Designing a minibinder against a putative N-acetyltransferase

The target is a putative N-acetyltransferase from Sphaerotilaceae.

Target sequence: MAAEPLRIDPLAPADVPAVRALLVAGLTERWGGYEPRFNPDIEALAQGFDGRLTLVARRGGTIVGTGALRPAGAGRFEIVRMSVASEHRRQGVGAQVLAALLDAARQRGAHELVLETTRSWQSAIEFYEQHGFRRTHDDGEDAWFVRELPAG

Starting binder sequence: MLSPEKERAIEELRFDVERIVWEELRRLGLTRKNINRDEFVDEMTERLLRMAEDGLGREALKGLSPEEEEEFIRNAVITALSNRFNEKA

This is the structural model for those sequences.
Amino acid sequence: MAAEPLRIDPLAPADVPAVRALLVAGLTERWGGYEPRFNPDIEALAQGFDGRLTLVARRGGTIVGTGALRPAGAGRFEIVRMSVASEHRRQGVGAQVLAALLDAARQRGAHELVLETTRSWQSAIEFYEQHGFRRTHDDGEDAWFVRELPAG
Amino acid sequence: MLSPEKERAIEELRFDVERIVWEELRRLGLTRKNINRDEFVDEMTERLLRMAEDGLGREALKGLSPEEEEEFIRNAVITALSNRFNEKA
């Protein structure tokens, strides 16, 4: 039997509990807890939030990753809420989610993609630099990155 | 129900709120570790509501009750704060 291919789709209502759980688990691991009132986008996954697009990566019936694209003004979009389940890392899930987010941004007419991640989080920094992002500046404990999307 | 023009106005207001919130965080030197989030949200919401009286977000807020307007602005402030401190790639 061939391995099940990875599929990337927009978030559907049935996906919400699993995607929420994935995001909450990642935040809990990183920050030691989760406060719903300060994460309104996660709490509003079912209703939609700020015009953002949430993508889910699944292998078979299992959601193994997610990432979102939010408008950031003036033809700019920000990648947020990237997460890959720990047992599915090193299988190209993050790269495929990122590729799908890039395609979605192009379809929406984006000129730039931006993102931030923690300055000390070496694996995330290396991942984004390997995928065409360049570091532009630091802001507190965070590093900001940009990838330009030429028209056409 | 919402026109494309209304949707764009709402998006623009959210970006304006985010810019104002992030500038104030930087001005005050507030970080994840030293911020009182509830106090900051209350103060910023009140300030932004006064700015809305002077025209900020007029198209986006048109048709909302005073309670709906405050909730919209408060949620926009909370979102801006989340984007600064918690919402990362």
């Amino acid at each position: 039997m061939a391995a099940e291919p990875l599929r990337i789709d927009p978030l559907a209502p049935a996906d919400v509990p699993a995607v929420r759980a994935l995001l909450v688990a990642g935040l809990t691991e990183r920050w030691g807890g989760y406060e719903p009132r300060f994460n309104p986008d996660i709490e509003a996954l079912a209703q939609g939030f700020d015009g953002r697009l949430t993508l889910v990566a699944r292998r078979g019936g299992t959601i193994v990753g997610t990432g979102a694209l939010r408008p950031a003004g003036a033809g700019r979009f920000e990648i947020v809420r990237m997460s890959v389940a720990s047992e599915h890392r090193r299988q190209g899930v993050g790269a495929q989610v990122l590729a799908a987010l890039l395609d979605a941004a192009r379809q929406r007419g984006a000129h730039e993609l931006v993102l931030e991640t923690t300055r000390s989080w070496q694996s995330a920094i290396e991942f984004y630099e390997q995928h065409g992002f360049r570091r532009t500046h630091d802001d507190g404990e965070d590093a900001w990155f940009v990838r330009e999307l030429p028209a056409g | 129900m919402l026109s494309p023009e209304k949707e764009r106005a709402i998006e623009e207001l959210r970006f304006d709120v985010e810019r104002i919130v992030w500038e104030e965080l930087r001005r005050l030197g507030l970080t994840r570790k030293n911020i009182n989030r509830d106090e900051f949200v209350d103060e910023m919401t009140e300030r932004l509501l006064r700015m809305a009286e002077d025209g900020l977000g007029r198209e986006a807020l048109k048709g909302l009750s005073p309670e709906e307007e405050e909730e919209f602005i408060r949620n926009a402030v909370i979102t801006a704060l989340s984007n600064r401190f918690n919402e990362k790639a």

All structures and binding outcomes here are computed predictions, not laboratory measurements.

Problem 1. How does a candidate changing binder arginine 14 to methionine and aspartate 38 to alanine stack up against the starting design?

Solution. Far behind it in predicted binding. Binder Asp38 originally forms a salt bridge with target Arg37, while binder Arg14 only grazes target Asp50. The candidate cannot be placed reliably, and the edits' effects cannot be separated. Both are dropped.

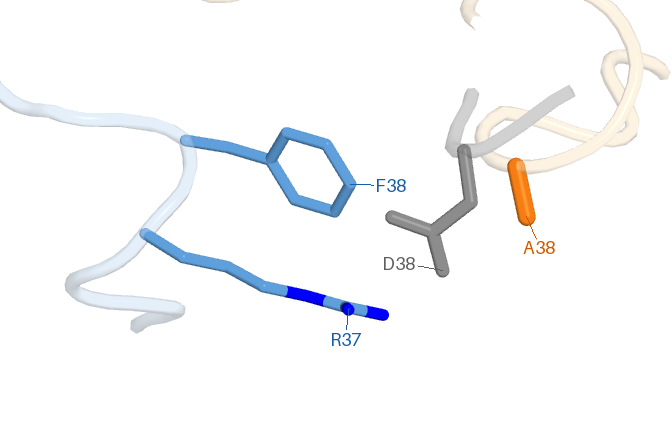
Aspartate 38 to alanine, with the old side chain gray, the new one orange, and target Arg37 and Phe38 blue. Here and below, any dashes link polar atoms that lie close in one sampled model; the discussion ignores those that don't recur across predictions.

Problem 2. Only candidates that improve binding are worth keeping. Does arginine 14 to histidine qualify?

Solution. It doesn't; predicted binding goes down. The binder's placement becomes uncertain, which the original faint contact with target Asp50 does little to explain.

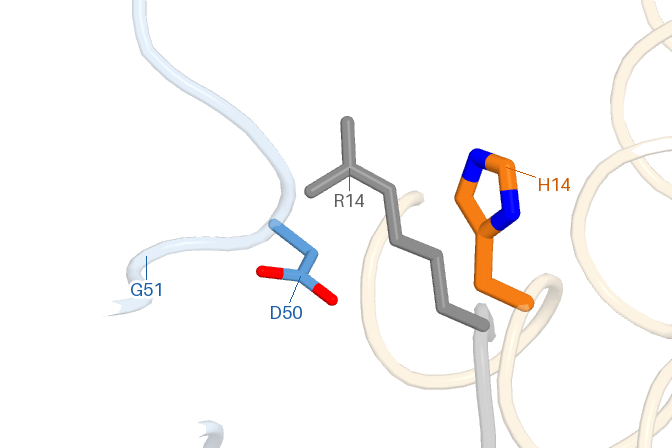
Arginine 14 to histidine, near target Asp50 and Gly51.

Problem 3. What's the verdict on aspartate 38 to glycine with glutamate 87 to valine?

Solution. Unfavorable, with much weaker predicted binding and no dependable pose. Glycine removes the charge that pairs with target Arg37 and may loosen the binder's second helix. Binder Glu87 only brushes target Val80 and Arg81, but its replacement could also contribute. Neither edit stays.

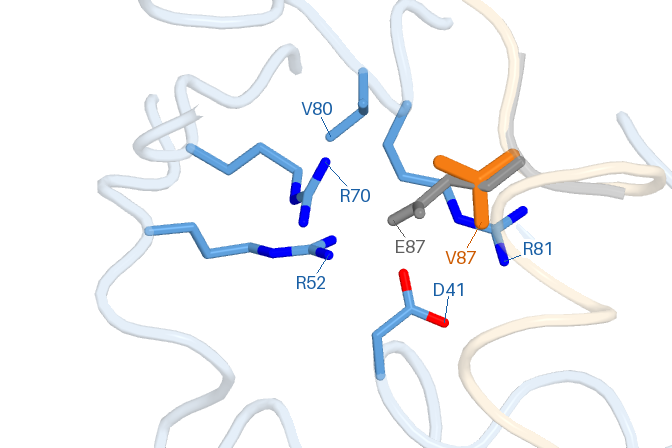
Glutamate 87 to valine, near target Arg52, Val80 and Arg81.

Problem 4. How does asparagine 86 to phenylalanine compare with the starting design?

Solution. It comes out ahead in predicted binding and is kept. In the binder's third helix, Asn86 hardly reaches target Arg81. Phe86 makes a backbone hydrogen bond to that residue and rests against target Phe38. Burying two aromatic rings together plausibly supplies the gain, although contacts also shift elsewhere.

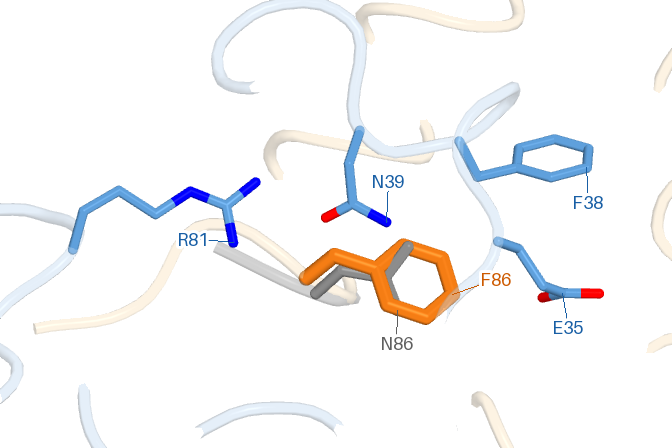
Asparagine 86 to phenylalanine, near target Phe38, Asn39 and Arg81.

Problem 5. Does arginine 84 to serine earn a place in the best design so far?

Solution. It doesn't; predicted binding falls sharply, leaving no reliable pose. Binder Arg84 forms salt bridges with target Glu116, Asp139 and Asp142, and hydrogen bonds to the Asp139 backbone. Short, neutral serine probably cannot satisfy this acidic cluster.

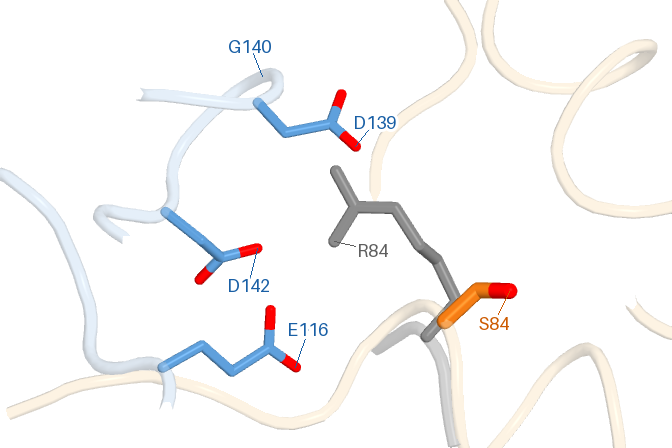
Arginine 84 to serine, overlaid on the earlier pose beside target Glu116, Asp139 and Asp142.

Problem 6. What's the verdict on isoleucine 78 to glutamine with glutamate 87 to tyrosine?

Solution. Strongly unfavorable for modelled binding, so both are dropped. In the best design so far, binder Ile78 lies against target Arg37 and Phe38, and binder Glu87 pairs with target Arg52. Losing hydrophobic packing or adding a bulky ring could hurt, but the candidate's pose is too uncertain to tell.

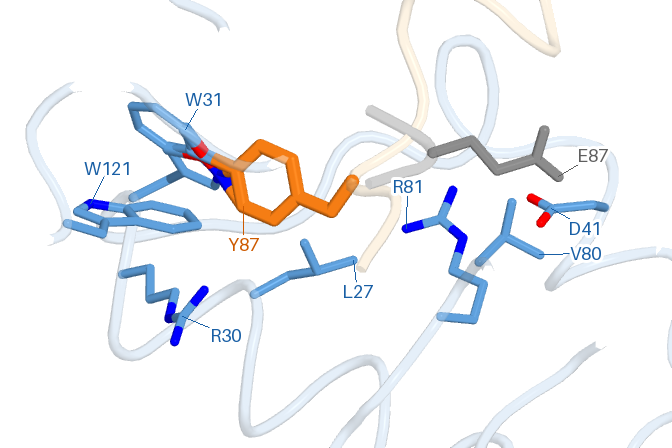
Glutamate 87 to tyrosine, with target Trp31, Asp41, Val80 and Arg81.

Problem 7. How does threonine 79 to tyrosine with phenylalanine 86 to glycine stack up?

Solution. Far behind the best design so far in predicted binding, with no trustworthy placement. Binder Thr79 sits against target Phe49, where tyrosine may be too large, and glycine removes the ring that meets target Phe38. Either could be responsible, and neither stays.

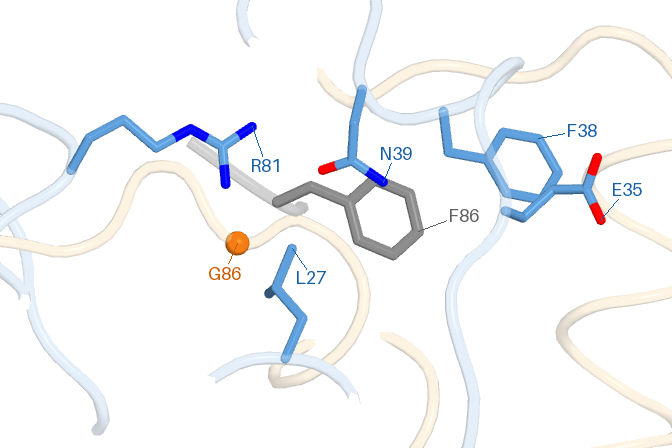
Phenylalanine 86 to glycine, near target Phe38, Asn39 and Arg81.

Problem 8. Does asparagine 83 to arginine qualify as an improvement?

Solution. It qualifies; predicted binding rises greatly, and the edit is kept. Binder Asn83, in the third helix, only skims target Arg70 and Glu116. The longer, positive arginine reaches target Glu78, forming a salt bridge that apparently outweighs the like charge of nearby target Arg70.

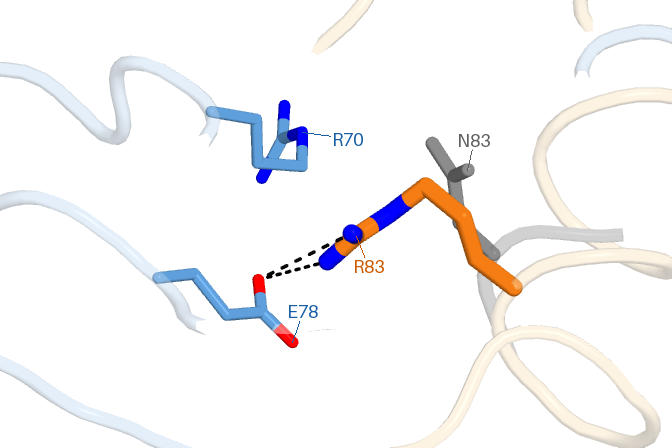
Asparagine 83 to arginine, near target Arg70 and Glu78.

Problem 9. What's the verdict on arginine 26 to isoleucine?

Solution. Neutral, with predicted binding about unchanged, so arginine stays. The binder's first helix gives up a salt bridge to target Asp139, and binder Arg84 loses its bonds to target Asp142 and the Asp139 backbone. The acidic patch seems to tolerate some lost contacts.

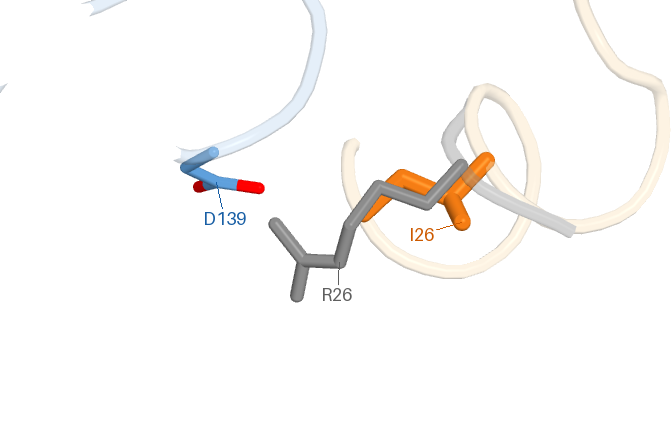
Arginine 26 to isoleucine, near target Asp139.

Problem 10. How does lysine 88 to arginine compare with the best design so far?

Solution. It falls behind in predicted binding and is dropped. Lys88, in the binder's tail, forms salt bridges with target Glu116 and Asp142. Arginine keeps only the second, adding a hydrogen bond to target Thr118. Since the charge is the same, lysine's compact tip may simply fit better.

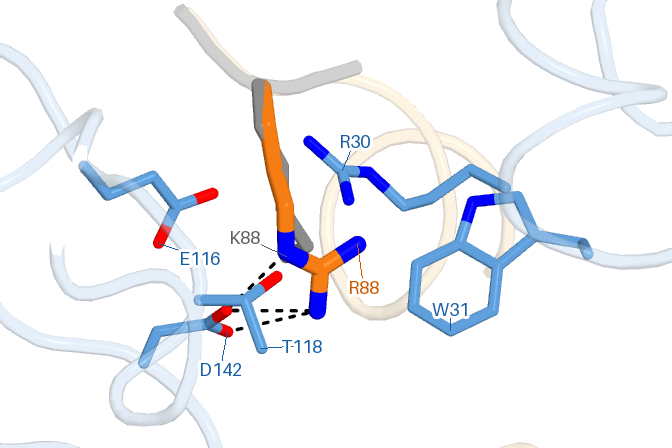
Lysine 88 to arginine, near target Glu116, Thr118 and Asp142.

Problem 11. If only gains count, does phenylalanine 86 to tyrosine qualify?

Solution. It doesn't; predicted binding is flat. Either ring nestles against target Trp31 and Phe38, and the backbone hydrogen bond to target Arg81 persists. The ring appears to do the work, with the hydroxyl adding little.

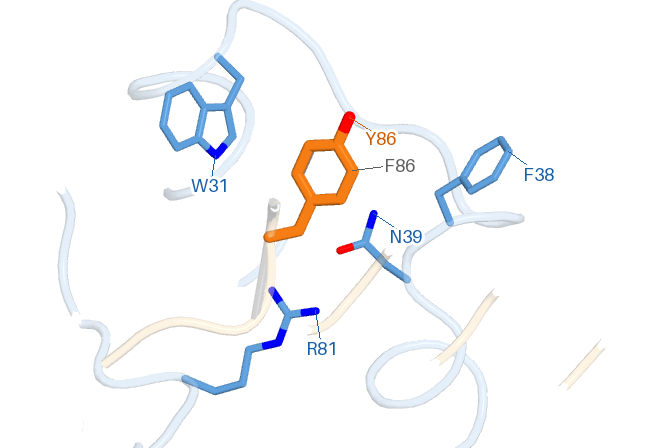
Phenylalanine 86 to tyrosine, near target Trp31, Phe38 and Arg81.

Problem 12. What's the verdict on arginine 84 to lysine with phenylalanine 86 to glutamine?

Solution. Unfavorable, with weaker predicted binding. Binder Lys84 retains the salt bridge to target Asp139 but loses the bond to its backbone and the bridge to target Asp142. Binder Gln86 meets target Asn39 instead of Trp31 and Phe38. Either loss could matter, and both edits are dropped.

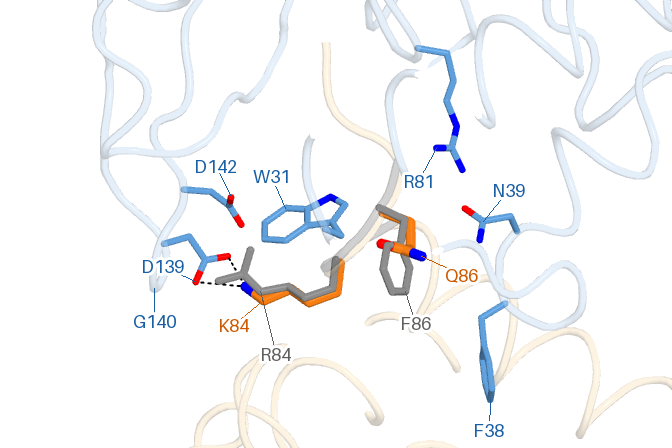
Arginine 84 to lysine and phenylalanine 86 to glutamine, near target Trp31, Phe38, Asp139 and Asp142.

Problem 13. How does binder arginine 37 to methionine with aspartate 38 to asparagine stack up?

Solution. Ahead of the best design so far in predicted binding, so both are kept. Binder Met37 gives up a salt bridge to target Glu35 but still touches target Phe38. Binder Asn38 replaces the salt bridge to target Arg37 with a hydrogen bond. Neutral side chains may cost less to bury beside the aromatic ring, though neither edit is tested alone.

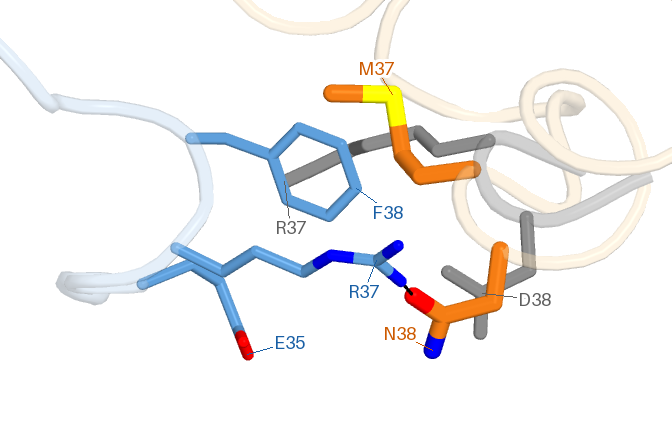
Binder arginine 37 to methionine and aspartate 38 to asparagine, near target Glu35, Arg37 and Phe38.

Problem 14. Does arginine 58 to lysine earn a place?

Solution. It doesn't; computed binding is essentially flat. Neither side chain makes lasting contact with the target from this binder loop.

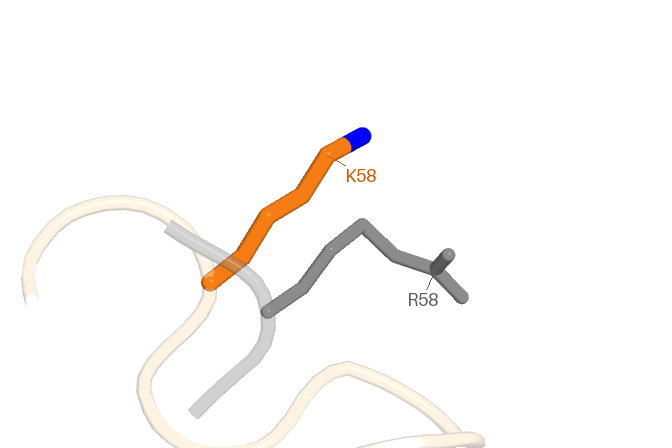
Arginine 58 to lysine, with no target residue close enough to draw.

Problem 15. What's the verdict on glutamate 69 to glutamine?

Solution. Neutral for predicted binding, so glutamate stays. This position in the binder's third helix has no consistent target partner, charged or uncharged.

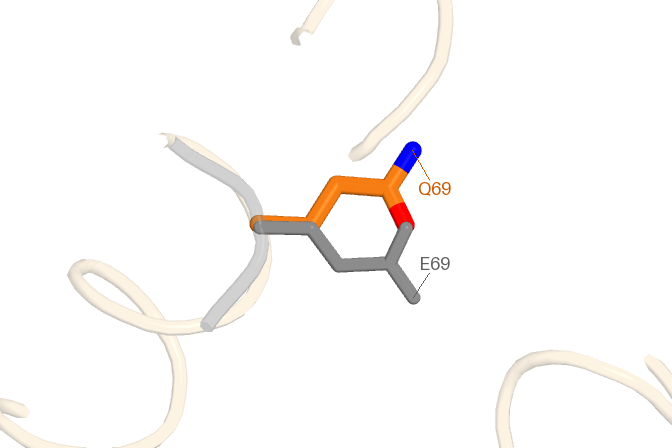
Glutamate 69 to glutamine, with no target residue nearby.

Problem 16. How does arginine 74 to glutamate with glutamate 87 to glutamine compare with the best design so far?

Solution. It moves ahead in predicted binding, and both edits are kept. Binder Arg74 faces a like charge in target Arg37, whereas Glu74 forms a salt bridge with it. Binder Glu87 pairs with target Arg52 but lies near target Asp41 and Asp50; neutral Gln87 hydrogen bonds to both Asp41 and Arg52. Each edit plausibly relieves repulsion, but their shares are unknown.

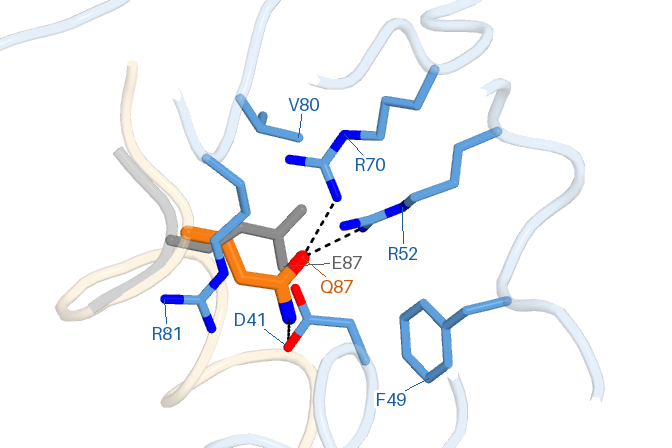
Glutamate 87 to glutamine, near target Asp41, Arg52 and Arg81.

Problem 17. Does asparagine 38 to tyrosine with glutamine 87 to phenylalanine qualify as an improvement?

Solution. It doesn't; predicted binding goes down. Binder Tyr38 lies against target Arg37 and Phe38, and binder Phe87 gains contact with target Phe49 and Val80. However, the hydrogen bonds to target Arg37, Asp41 and Arg52 disappear. The added packing probably fails to compensate for those lost polar partners.

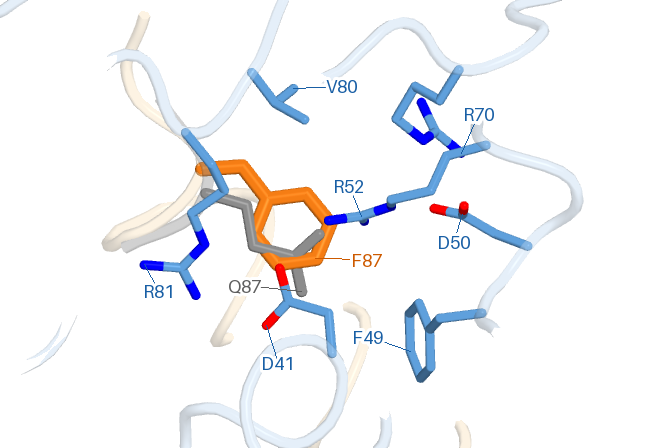
Glutamine 87 to phenylalanine, near target Asp41, Phe49, Arg52 and Val80.

Problem 18. What's the verdict on alanine 89 to glycine?

Solution. Neutral, with expected binding about level, so alanine stays. The binder's terminal residue loses its packing against target Ile79, Leu115 and Tyr128 but keeps its backbone hydrogen bond with target Glu116. That bond may matter more than the methyl group, or contacts gained elsewhere may compensate.

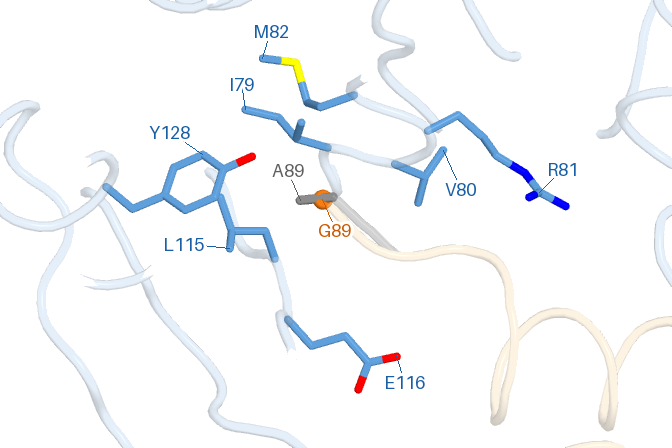
Alanine 89 to glycine, near target Ile79, Leu115, Glu116 and Tyr128.

The best design overall is the candidate from Problem 16, predicted to bind far better than the start, with a confidently modelled interface. Its new residues are Met37, Asn38, Glu74, Arg83, Phe86 and Gln87.

Final binder sequence: MLSPEKERAIEELRFDVERIVWEELRRLGLTRKNINMNEFVDEMTERLLRMAEDGLGREALKGLSPEEEEEFIENAVITALSRRFFQKA

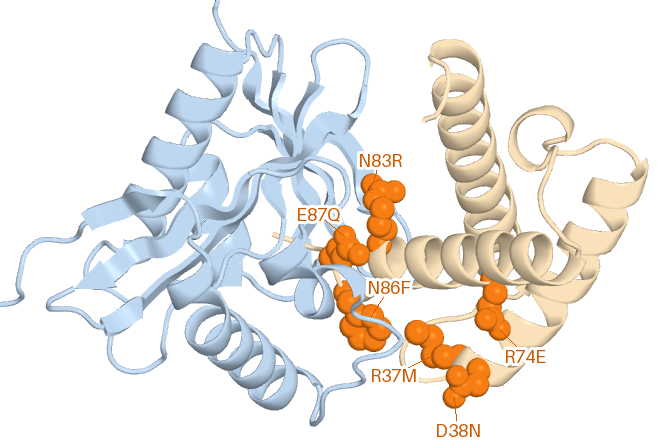
The final complex, with the target pale blue, the binder pale orange, and side chains that differ from the start as orange spheres.

The predictions favor an interface carried mainly by the binder's third helix and tail. Positive side chains suit the target's acids: binder Arg83 for target Glu78, Arg84 for target Asp139 and Asp142, and lysine rather than arginine at 88. Target Phe38 favors an aromatic ring at binder position 86, with binder Met37, Val41, Ile78 and Leu81 also gathered around it. The backbone of binder residues 88 and 89 hydrogen bonds to that of target Arg81 and Glu116.

On the evidence of paired edits, the predictions also favor glutamate at binder position 74 and neutral, hydrogen-bonding amides at 38 and 87. They argue against shortening binder Arg84, removing the ring at 86, exchanging both amides for aromatic rings, or replacing binder Arg14, whose importance the contacts leave unexplained.